The target is the J domain of the chaperone DnaJ from Coxiella burnetii: DYYEVLGVNRNATEAEVKKAFRRLAMKYHPDRNPGDKDAEVKFKEAREAYEVLCDSRKRASYDQFG

The starting binder is a nanobody of 116 residues: EVQLVESGGGLVQAGGSLRLSCAASGSTSSAIFVGWYRQAPGKQRVVVASIGSDGSTYYSNSVKGRFTISRDNAKNTVYLQMNSLKPEDTAVYYCWLFTDGIKDYWGQGTQVTVSS

In silico complex, binder last:
């Protein structure tokens, strides 16, 4: 669940979604966690969730079809 | 759109110092990280140092204690102070900016050559 990945409510605003992604990127970006495979996985998950939830069209489709 | 322009590269003897500058044009309010990568001949481009929007810094193990990243927000410029340079620091150094639009911006690179 992308909302769980970002740690935001399903009714989160675009601004709240962006803030969550910025926090996760600072924590897990591979350039700050070299060789850390758990961070790599977490960053990829955060990036995927954010790419969907920050775009209103993709977010609407995700909410409808999962 | 952000454009990054590096300067300050050159030829220096081992043990010497250089200071790289990266001037950003355009808005950087969306930046999460700004920093420096380098690419030695025949090698992959690798991170050297970065500074986050929260002011936190990161250094690769190969440069810790020798390089210092800093930022002048009024000039929209990031710096890399390189001390105690070694021949293995020879590379093209690239300024890098990562945004919350999940976009990487790169400068054109500045050559640093460290002679033994």
């Amino acid at each position: 669940d992308y909302y769980e990945v970002l740690g935001v409510n399903r009714n989160a605003t675009e601004a709240e979604v962006k803030k969550a992604f910025r926090r996760l990127a600072m924590k897990y970006h591979p350039d700050r966690n070299p060789g850390d495979k758990d961070a790599e996985v977490k960053f990829k998950e955060a990036r995927e969730a954010y790419e969907v939830l920050c775009d209103s069209r993709k977010r609407a489709s995700y909410d409808q079809f999962g | 759109e952000v454009q990054l322009v590096e300067s300050g590269g050159g030829l220096v003897q081992a043990g010497g110092s250089l200071r790289l500058s990266c001037a950003a044009s355009g808005s950087t309010s969306s930046a999460i990280f700004v920093g420096w990568y380098r690419q030695a001949p025949g090698k992959q481009r690798v991170v050297v140092a970065s500074i986050g929007s929260d002011g936190s810094t990161y250094y690769s193990n190969s440069v810790k204690g020798r390089f210092t990243i800093s930022r002048d927000n009024a000039k929209n410029t990031v710096y890399l102070q390189m001390n105690s340079l070694k021949p293995e620091d020879t590379a093209v150094y690239y300024c890098w900016l990562f945004t919350d639009g999940i976009k990487d911006y790169w400068g054109q690179g500045t050559q640093v050559t460290v002679s033994s």

The site is mostly helical. Target residues Phe21, Ala25, Met26 and Phe43 offer nonpolar surface among charged neighbors such as Arg22, Asp31, Arg32 and Arg47, with His29 in an adjoining loop. All three nanobody CDRs and some framework residues reach it. Numbering is sequential along each chain, without an antibody scheme.

Every structure and outcome here reflects a prediction model's view of the interface, and none is a laboratory measurement. Each mutant is built on the best design so far, called the parent, and compared with it.

What happens with binder Ile32 to Tyr, Tyr58 to Asn and Phe98 to Gln? Ile32 rests on the target's Phe21, Arg22, Ala25 and Met26, Tyr58 on its Arg32 and Pro34, and Phe98 on its His29 and Phe43. The combination is expected to hurt badly, and no reliable complex emerges. Disturbing nonpolar contacts in every CDR is probably too much, though no single substitution can be blamed.

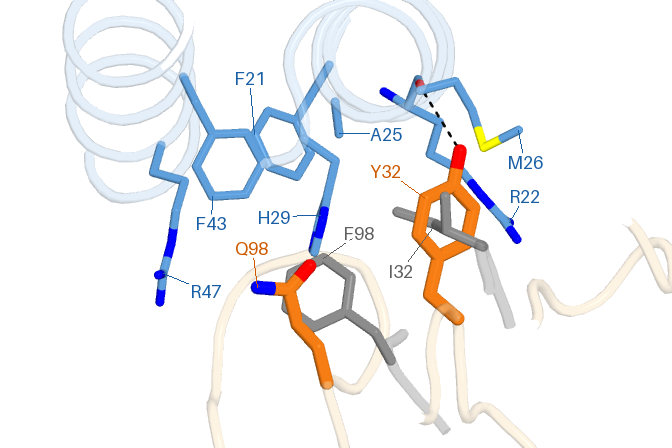
Binder Ile32 to Tyr and Phe98 to Gln near target Phe21, Met26, His29 and Phe43, with old side chains gray, new ones orange and target residues blue. Only one of the repeated predictions is pictured each time, with dashes for its possible hydrogen bonds; the description keeps to bonds found in a majority of the models.

What about binder Tyr58 to Lys alone? The tyrosine lies against target Arg32 and Pro34. This is expected to help, and the mutant becomes the parent. Lysine keeps contact with target Arg32 and hydrogen bonds to Asn33 and the backbone of Lys27, while binder Phe33 and Trp96 shift their contacts. A flexible chain with a charged tip may suit this polar loop better than a ring.

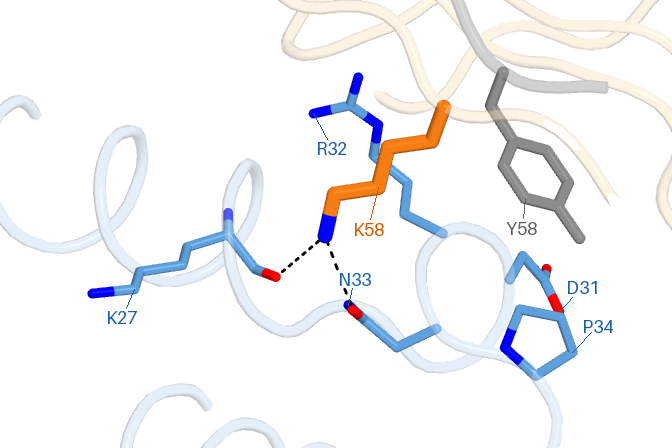
Binder Tyr58 to Lys among target Lys27, Asp31, Arg32, Asn33 and Pro34.

How do binder Ser29 to Asp, Phe33 to Leu and Ile102 to Leu fare together? Ser29 grazes target Arg22, Phe33 meets target His29 and Arg32, and Ile102 sits on target Phe21, Arg47, Tyr50 and Glu51. Little change is expected, so the parent stays. Leu33 adds contact with target Met26, Leu102 loses target Glu51, and Asp29 remains peripheral. Both leucines seem able to do much the same nonpolar job as their predecessors.

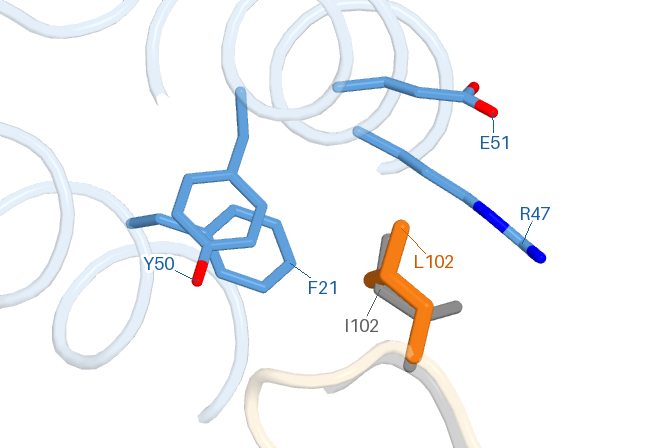
Binder Ile102 to Leu beside target Phe21, Arg47, Tyr50 and Glu51.

What follows from binder Ile32 to Val with Ser56 to Thr? Ile32 covers the target patch from Phe21 to Met26, and Ser56 hydrogen bonds to target Arg32. The pair is expected to make no real difference and is not kept. Valine holds on to target Ala25 and Met26 but lets go of Phe21 and Arg22, while threonine preserves the hydrogen bonds. Retaining each side chain's chemical character probably cushions the change.

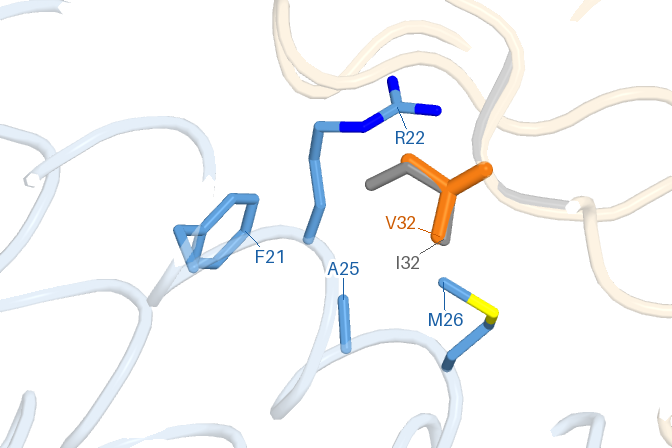
Binder Ile32 to Val facing target Phe21, Arg22, Ala25 and Met26.

What does binder Gly52 to Ser do? The glycine only brushes target Met26 and Arg32. The substitution is expected to hurt, and the parent stands. Serine does settle against target Met26, so the contacts alone do not explain the setback.

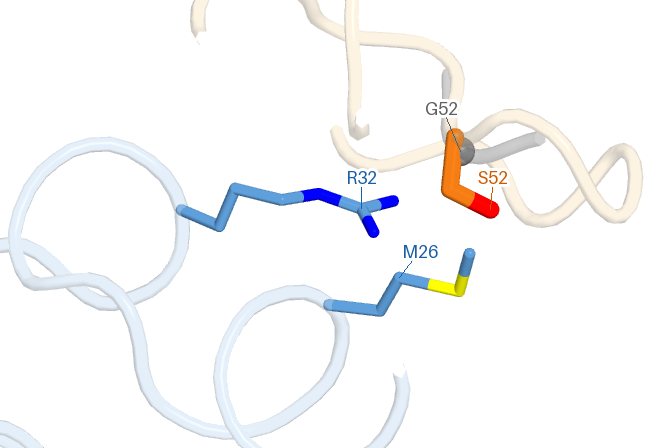
Binder Gly52 to Ser near target Met26 and Arg32.

How does the interface respond to binder Ser30 to Ala and Asp100 to Tyr? Ser30 makes a backbone hydrogen bond to target Arg22. Asp100 forms a salt bridge with that arginine, touches target Lys18 and makes a backbone hydrogen bond to target Tyr50. The pair is expected to hurt severely, leaving no trustworthy pose. Losing a negative charge beside basic target residues is a plausible cause, although the two substitutions are not separated.

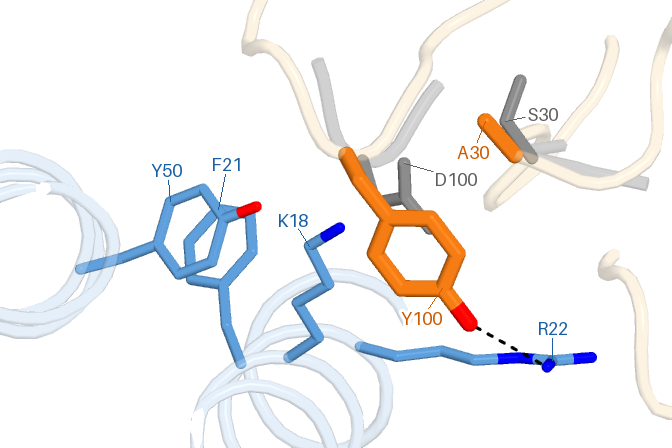
Binder Asp100 to Tyr and Ser30 to Ala around target Lys18, Phe21, Arg22 and Tyr50.

And binder Phe33 to Leu by itself? The ring lies on target His29 and Arg32. This is expected to neither help nor hurt, and the parent is unchanged. Leucine keeps those partners and adds target Met26, while binder Lys58 trades its bond to target Asn33 for one to the Arg32 backbone. An aromatic ring appears to be optional here.

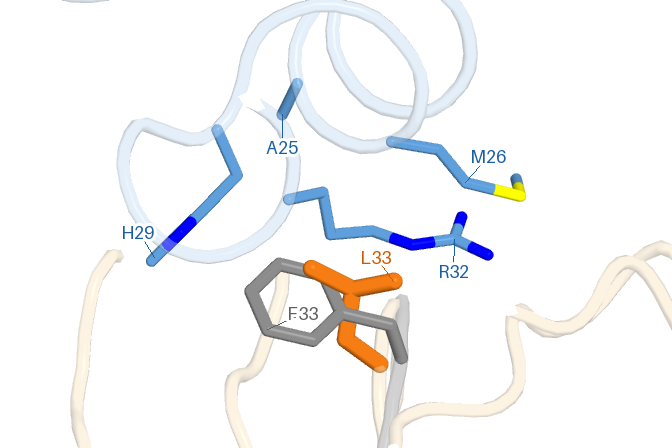
Binder Phe33 to Leu beside target Ala25, Met26, His29 and Arg32.

What if binder Phe33 to Leu and Gly52 to Ser come together with Ser53 to Ala? Phe33 touches target His29 and Arg32, Gly52 skims target Met26 and Arg32, and Ser53 hydrogen bonds to target Arg22. The trio is expected to help, and all three substitutions carry forward. Leu33 keeps the ring's partners, Ser52 leans on target Met26, and Ala53 gives up the hydrogen bond. Neither of the first two was favorable alone, so perhaps the smaller Leu33 makes room for Ser52, or Ala53 contributes something of its own.

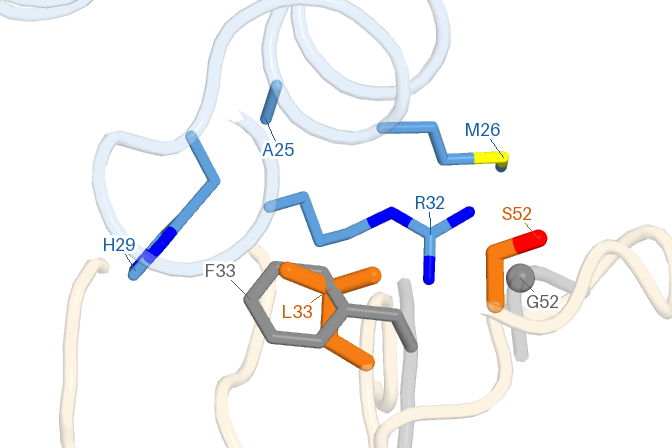
Binder Phe33 to Leu and Gly52 to Ser around target Ala25, Met26, His29 and Arg32.

What comes of binder Ser50 to Gln and Ile51 to Lys? Ser50 hydrogen bonds to target Arg32, which Ile51 scarcely reaches. Together they are expected to hurt, and both are dropped. Gln50 still touches that arginine but no longer bonds to it, and binder Ser56 loses its backbone bond to it too. The longer glutamine may upset the polar network there, though Lys51 could share the responsibility.

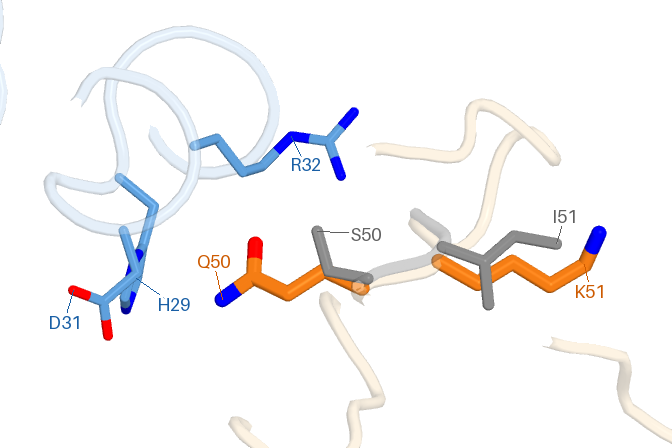
Binder Ser50 to Gln and Ile51 to Lys near target His29, Asp31 and Arg32.

How do binder Ser30 to Phe and Ile32 to Met play out? Ser30 bonds through its backbone to target Arg22, and Ile32 lies across target Phe21, Arg22, Ala25 and Met26. This mutant is expected to hurt the interface greatly, and the prediction cannot place it with confidence. A bulky ring might distort CDR1, or flexible methionine might fit less snugly than branched isoleucine.

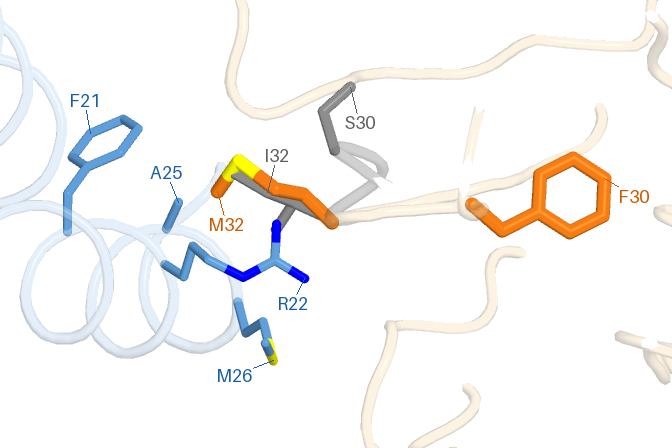
Binder Ile32 to Met and Ser30 to Phe, overlaid on the parent's pose, with target Phe21, Arg22, Ala25 and Met26.

What is the effect of binder Leu33 to Ala? The leucine nestles against target His29 and Arg32. This lone substitution is expected to hurt a great deal, and no dependable binding arrangement remains. Since phenylalanine and leucine both serve here, alanine probably leaves too much space unfilled.

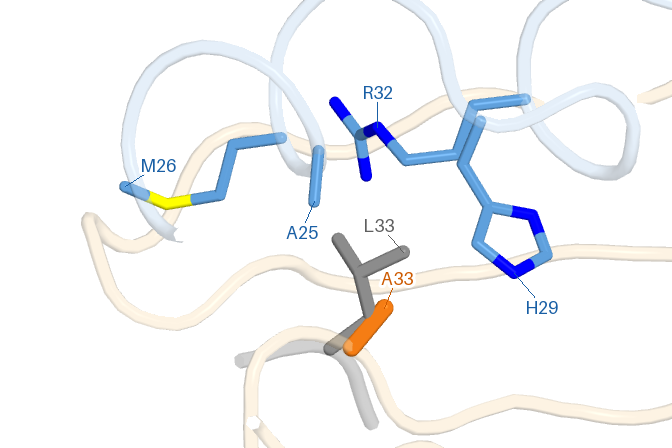
Binder Leu33 to Ala beside target Ala25, Met26, His29 and Arg32.

Does binder Ser29 to Asp matter on its own? The serine is at the fringe, just within reach of target Arg22. The expected effect is negligible, and the parent stays. Aspartate hardly meets that arginine either, so its charge probably sits too far out to be useful.

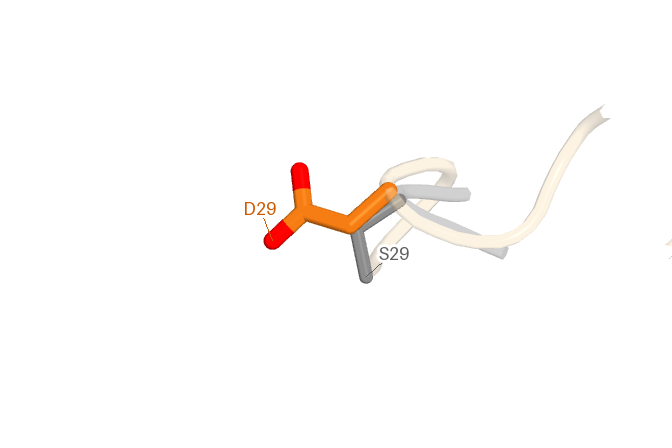
Binder Ser29 to Asp, with no target residue near enough to draw.

What about binder Thr99 to Ser with Ile102 to Leu? Thr99 has no consistent target partner, while Ile102 contacts target Phe21, Arg47, Tyr50 and Glu51. The pair is expected to help, and this mutant becomes the parent. Leu102 has the same partners as before and Ser99 still has none, so contacts do not account for the gain. A subtle change in CDR3 shape is possible, but neither substitution can take the credit alone.

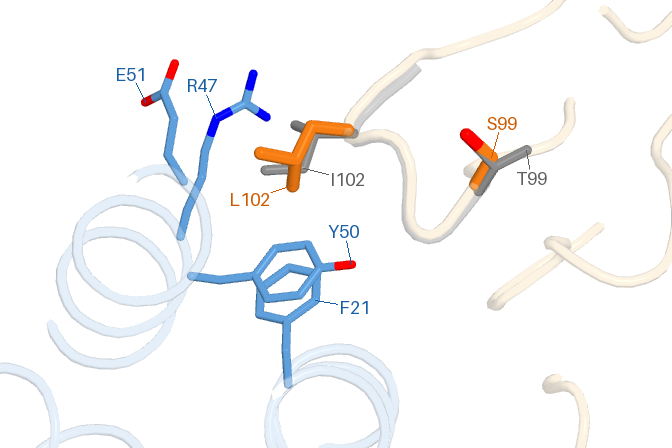
Binder Ile102 to Leu and Thr99 to Ser near target Phe21, Arg47, Tyr50 and Glu51.

What happens if binder Ser52 goes back to Gly? The serine rests on target Met26. Reverting is expected to hurt, so serine stays. Glycine makes only glancing contact, and binder Leu33 now reaches target Met26 instead. Serine was unfavorable with binder Phe33 and Ser53 but is favored with Leu33 and Ala53, which suggests that its value depends on its neighbors.

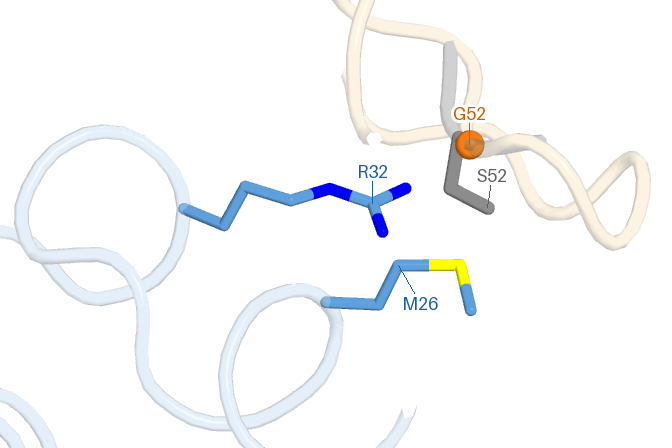
Binder Ser52 to Gly near target Met26 and Arg32.

How does binder Lys58 to Gln compare? In this parent, the lysine lies along target Arg32 and hydrogen bonds to its backbone. Glutamine is expected to hurt and is not adopted. It keeps those contacts and even adds a hydrogen bond to the arginine, but binder Val47 loses touch with target Asp31. Lysine's charge or reach may matter more than the extra bond.

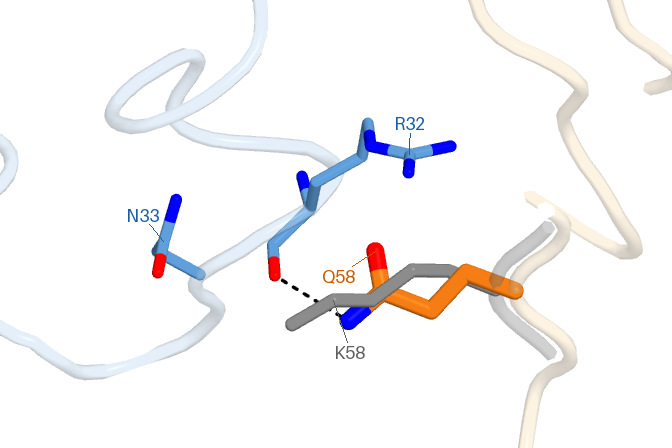
Binder Lys58 to Gln beside target Arg32 and Asn33.

What does binder Leu102 to Gly bring? The leucine sits among target Phe21, Arg47, Tyr50 and Glu51. It is expected to hurt sharply, with no convincing complex predicted. Glycine removes the side chain and loosens the backbone, so CDR3 probably loses a nonpolar anchor that either isoleucine or leucine can supply.

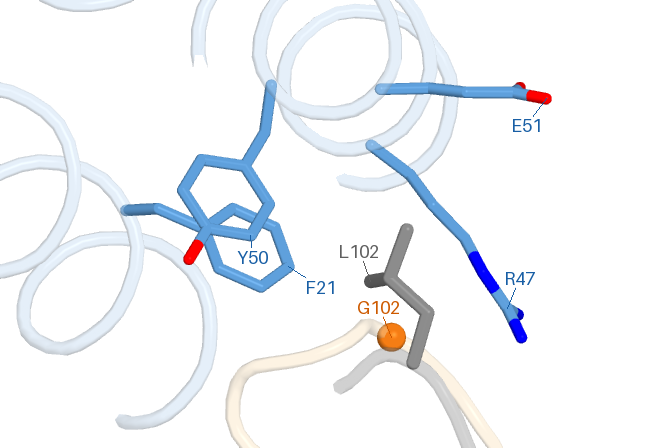
Binder Leu102 to Gly among target Phe21, Arg47, Tyr50 and Glu51.

Where do binder Ser52 to Gly, Phe98 to Tyr and Lys103 to Asn lead? Ser52 touches target Met26, Phe98 touches target His29 and Phe43, and Lys103 has no lasting partner. The set is expected to hurt, and the parent is retained. Tyr98 keeps the ring's contacts, Asn103 stays clear of the target, and Gly52 largely withdraws from Met26. That reversion was unfavorable alone and may be enough to explain the result.

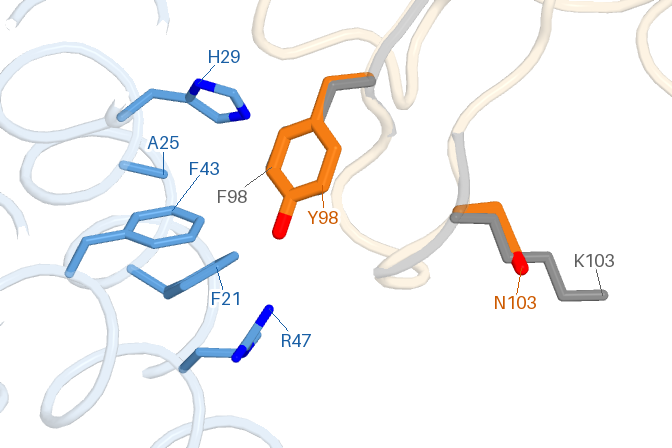
Binder Phe98 to Tyr and Lys103 to Asn, shown with target Phe21, His29, Phe43 and Arg47.

What about binder Leu33 to Val, Phe98 to Lys and Asp100 to Tyr? Leu33 and Phe98 both contact target His29, also reaching target Arg32 and Phe43 respectively, while Asp100 pairs with target Arg22. These substitutions are expected to hurt heavily, and the pose becomes uncertain. Shortening a nonpolar side chain, putting charge on a nonpolar patch and removing the salt bridge could each contribute.

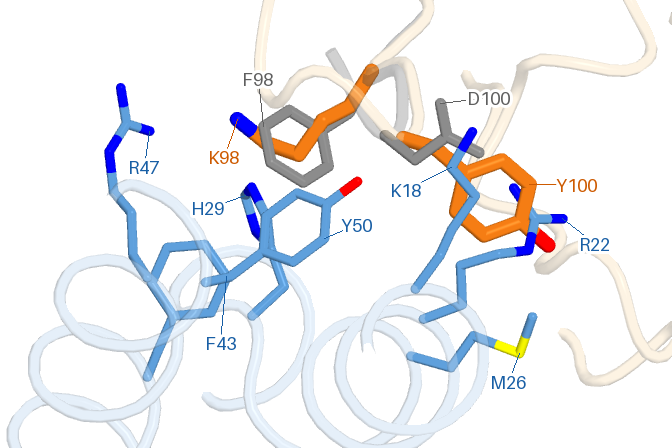
Binder Asp100 to Tyr and Phe98 to Lys, overlaid on the parent's pose, with target Lys18, Arg22, His29 and Phe43.

How do binder Ile32 to Ala, Ser56 to Asn and Asp100 to Glu fare? Ile32 covers the patch around target Ala25, Ser56 bonds to target Arg32, and Asp100 forms the salt bridge to target Arg22. The mutant is expected to hurt badly and yields no credible pose. Keeping the negative charge is not enough in this combination, perhaps because alanine leaves a gap or the longer polar side chains fit poorly.

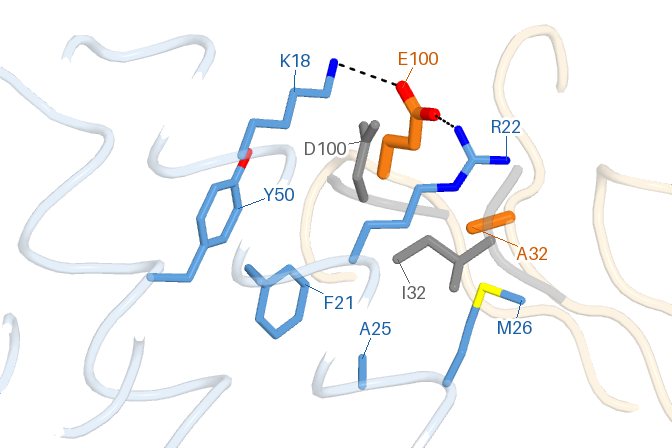
Binder Asp100 to Glu and Ile32 to Ala near target Lys18, Phe21, Arg22, Ala25 and Met26.

The best design overall carries Phe33 to Leu, Gly52 to Ser, Ser53 to Ala, Tyr58 to Lys, Thr99 to Ser and Ile102 to Leu. It is predicted to be far better than the start, with a confidently modelled interface: EVQLVESGGGLVQAGGSLRLSCAASGSTSSAILVGWYRQAPGKQRVVVASISADGSTKYSNSVKGRFTISRDNAKNTVYLQMNSLKPEDTAVYYCWLFSDGLKDYWGQGTQVTVSS

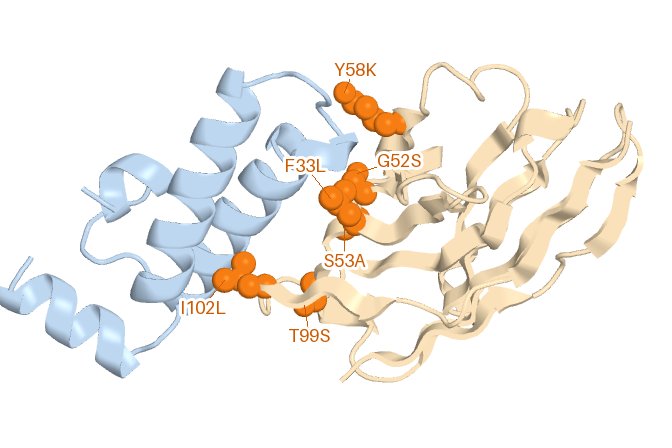
The final complex, with the target pale blue, the binder pale orange and side chains that differ from the start as orange spheres.

So what does this target want from a binder? The predictions favor substantial nonpolar side chains at binder position 33, against target His29 and Arg32, and at binder position 102, against target Phe21 and Tyr50. Leucine suits both, whereas alanine at 33 or glycine at 102 is enough to lose the predicted pose. They also favor keeping a branched nonpolar residue at binder 32 over target Ala25 and Met26, an aromatic ring at binder 98 by target Phe43, and binder Asp100 opposite target Arg22, though these positions only ever change in combination.

Around target Arg32, the predictions favor small hydroxyl side chains at binder 50 and 56, and lysine over tyrosine or glutamine at binder 58. Binder Ser52 is favored against target Met26 when Leu33 and Ala53 accompany it. They argue against stripping the nonpolar anchors, changing several central contacts at once, or assuming that an added contact or hydrogen bond makes a better design.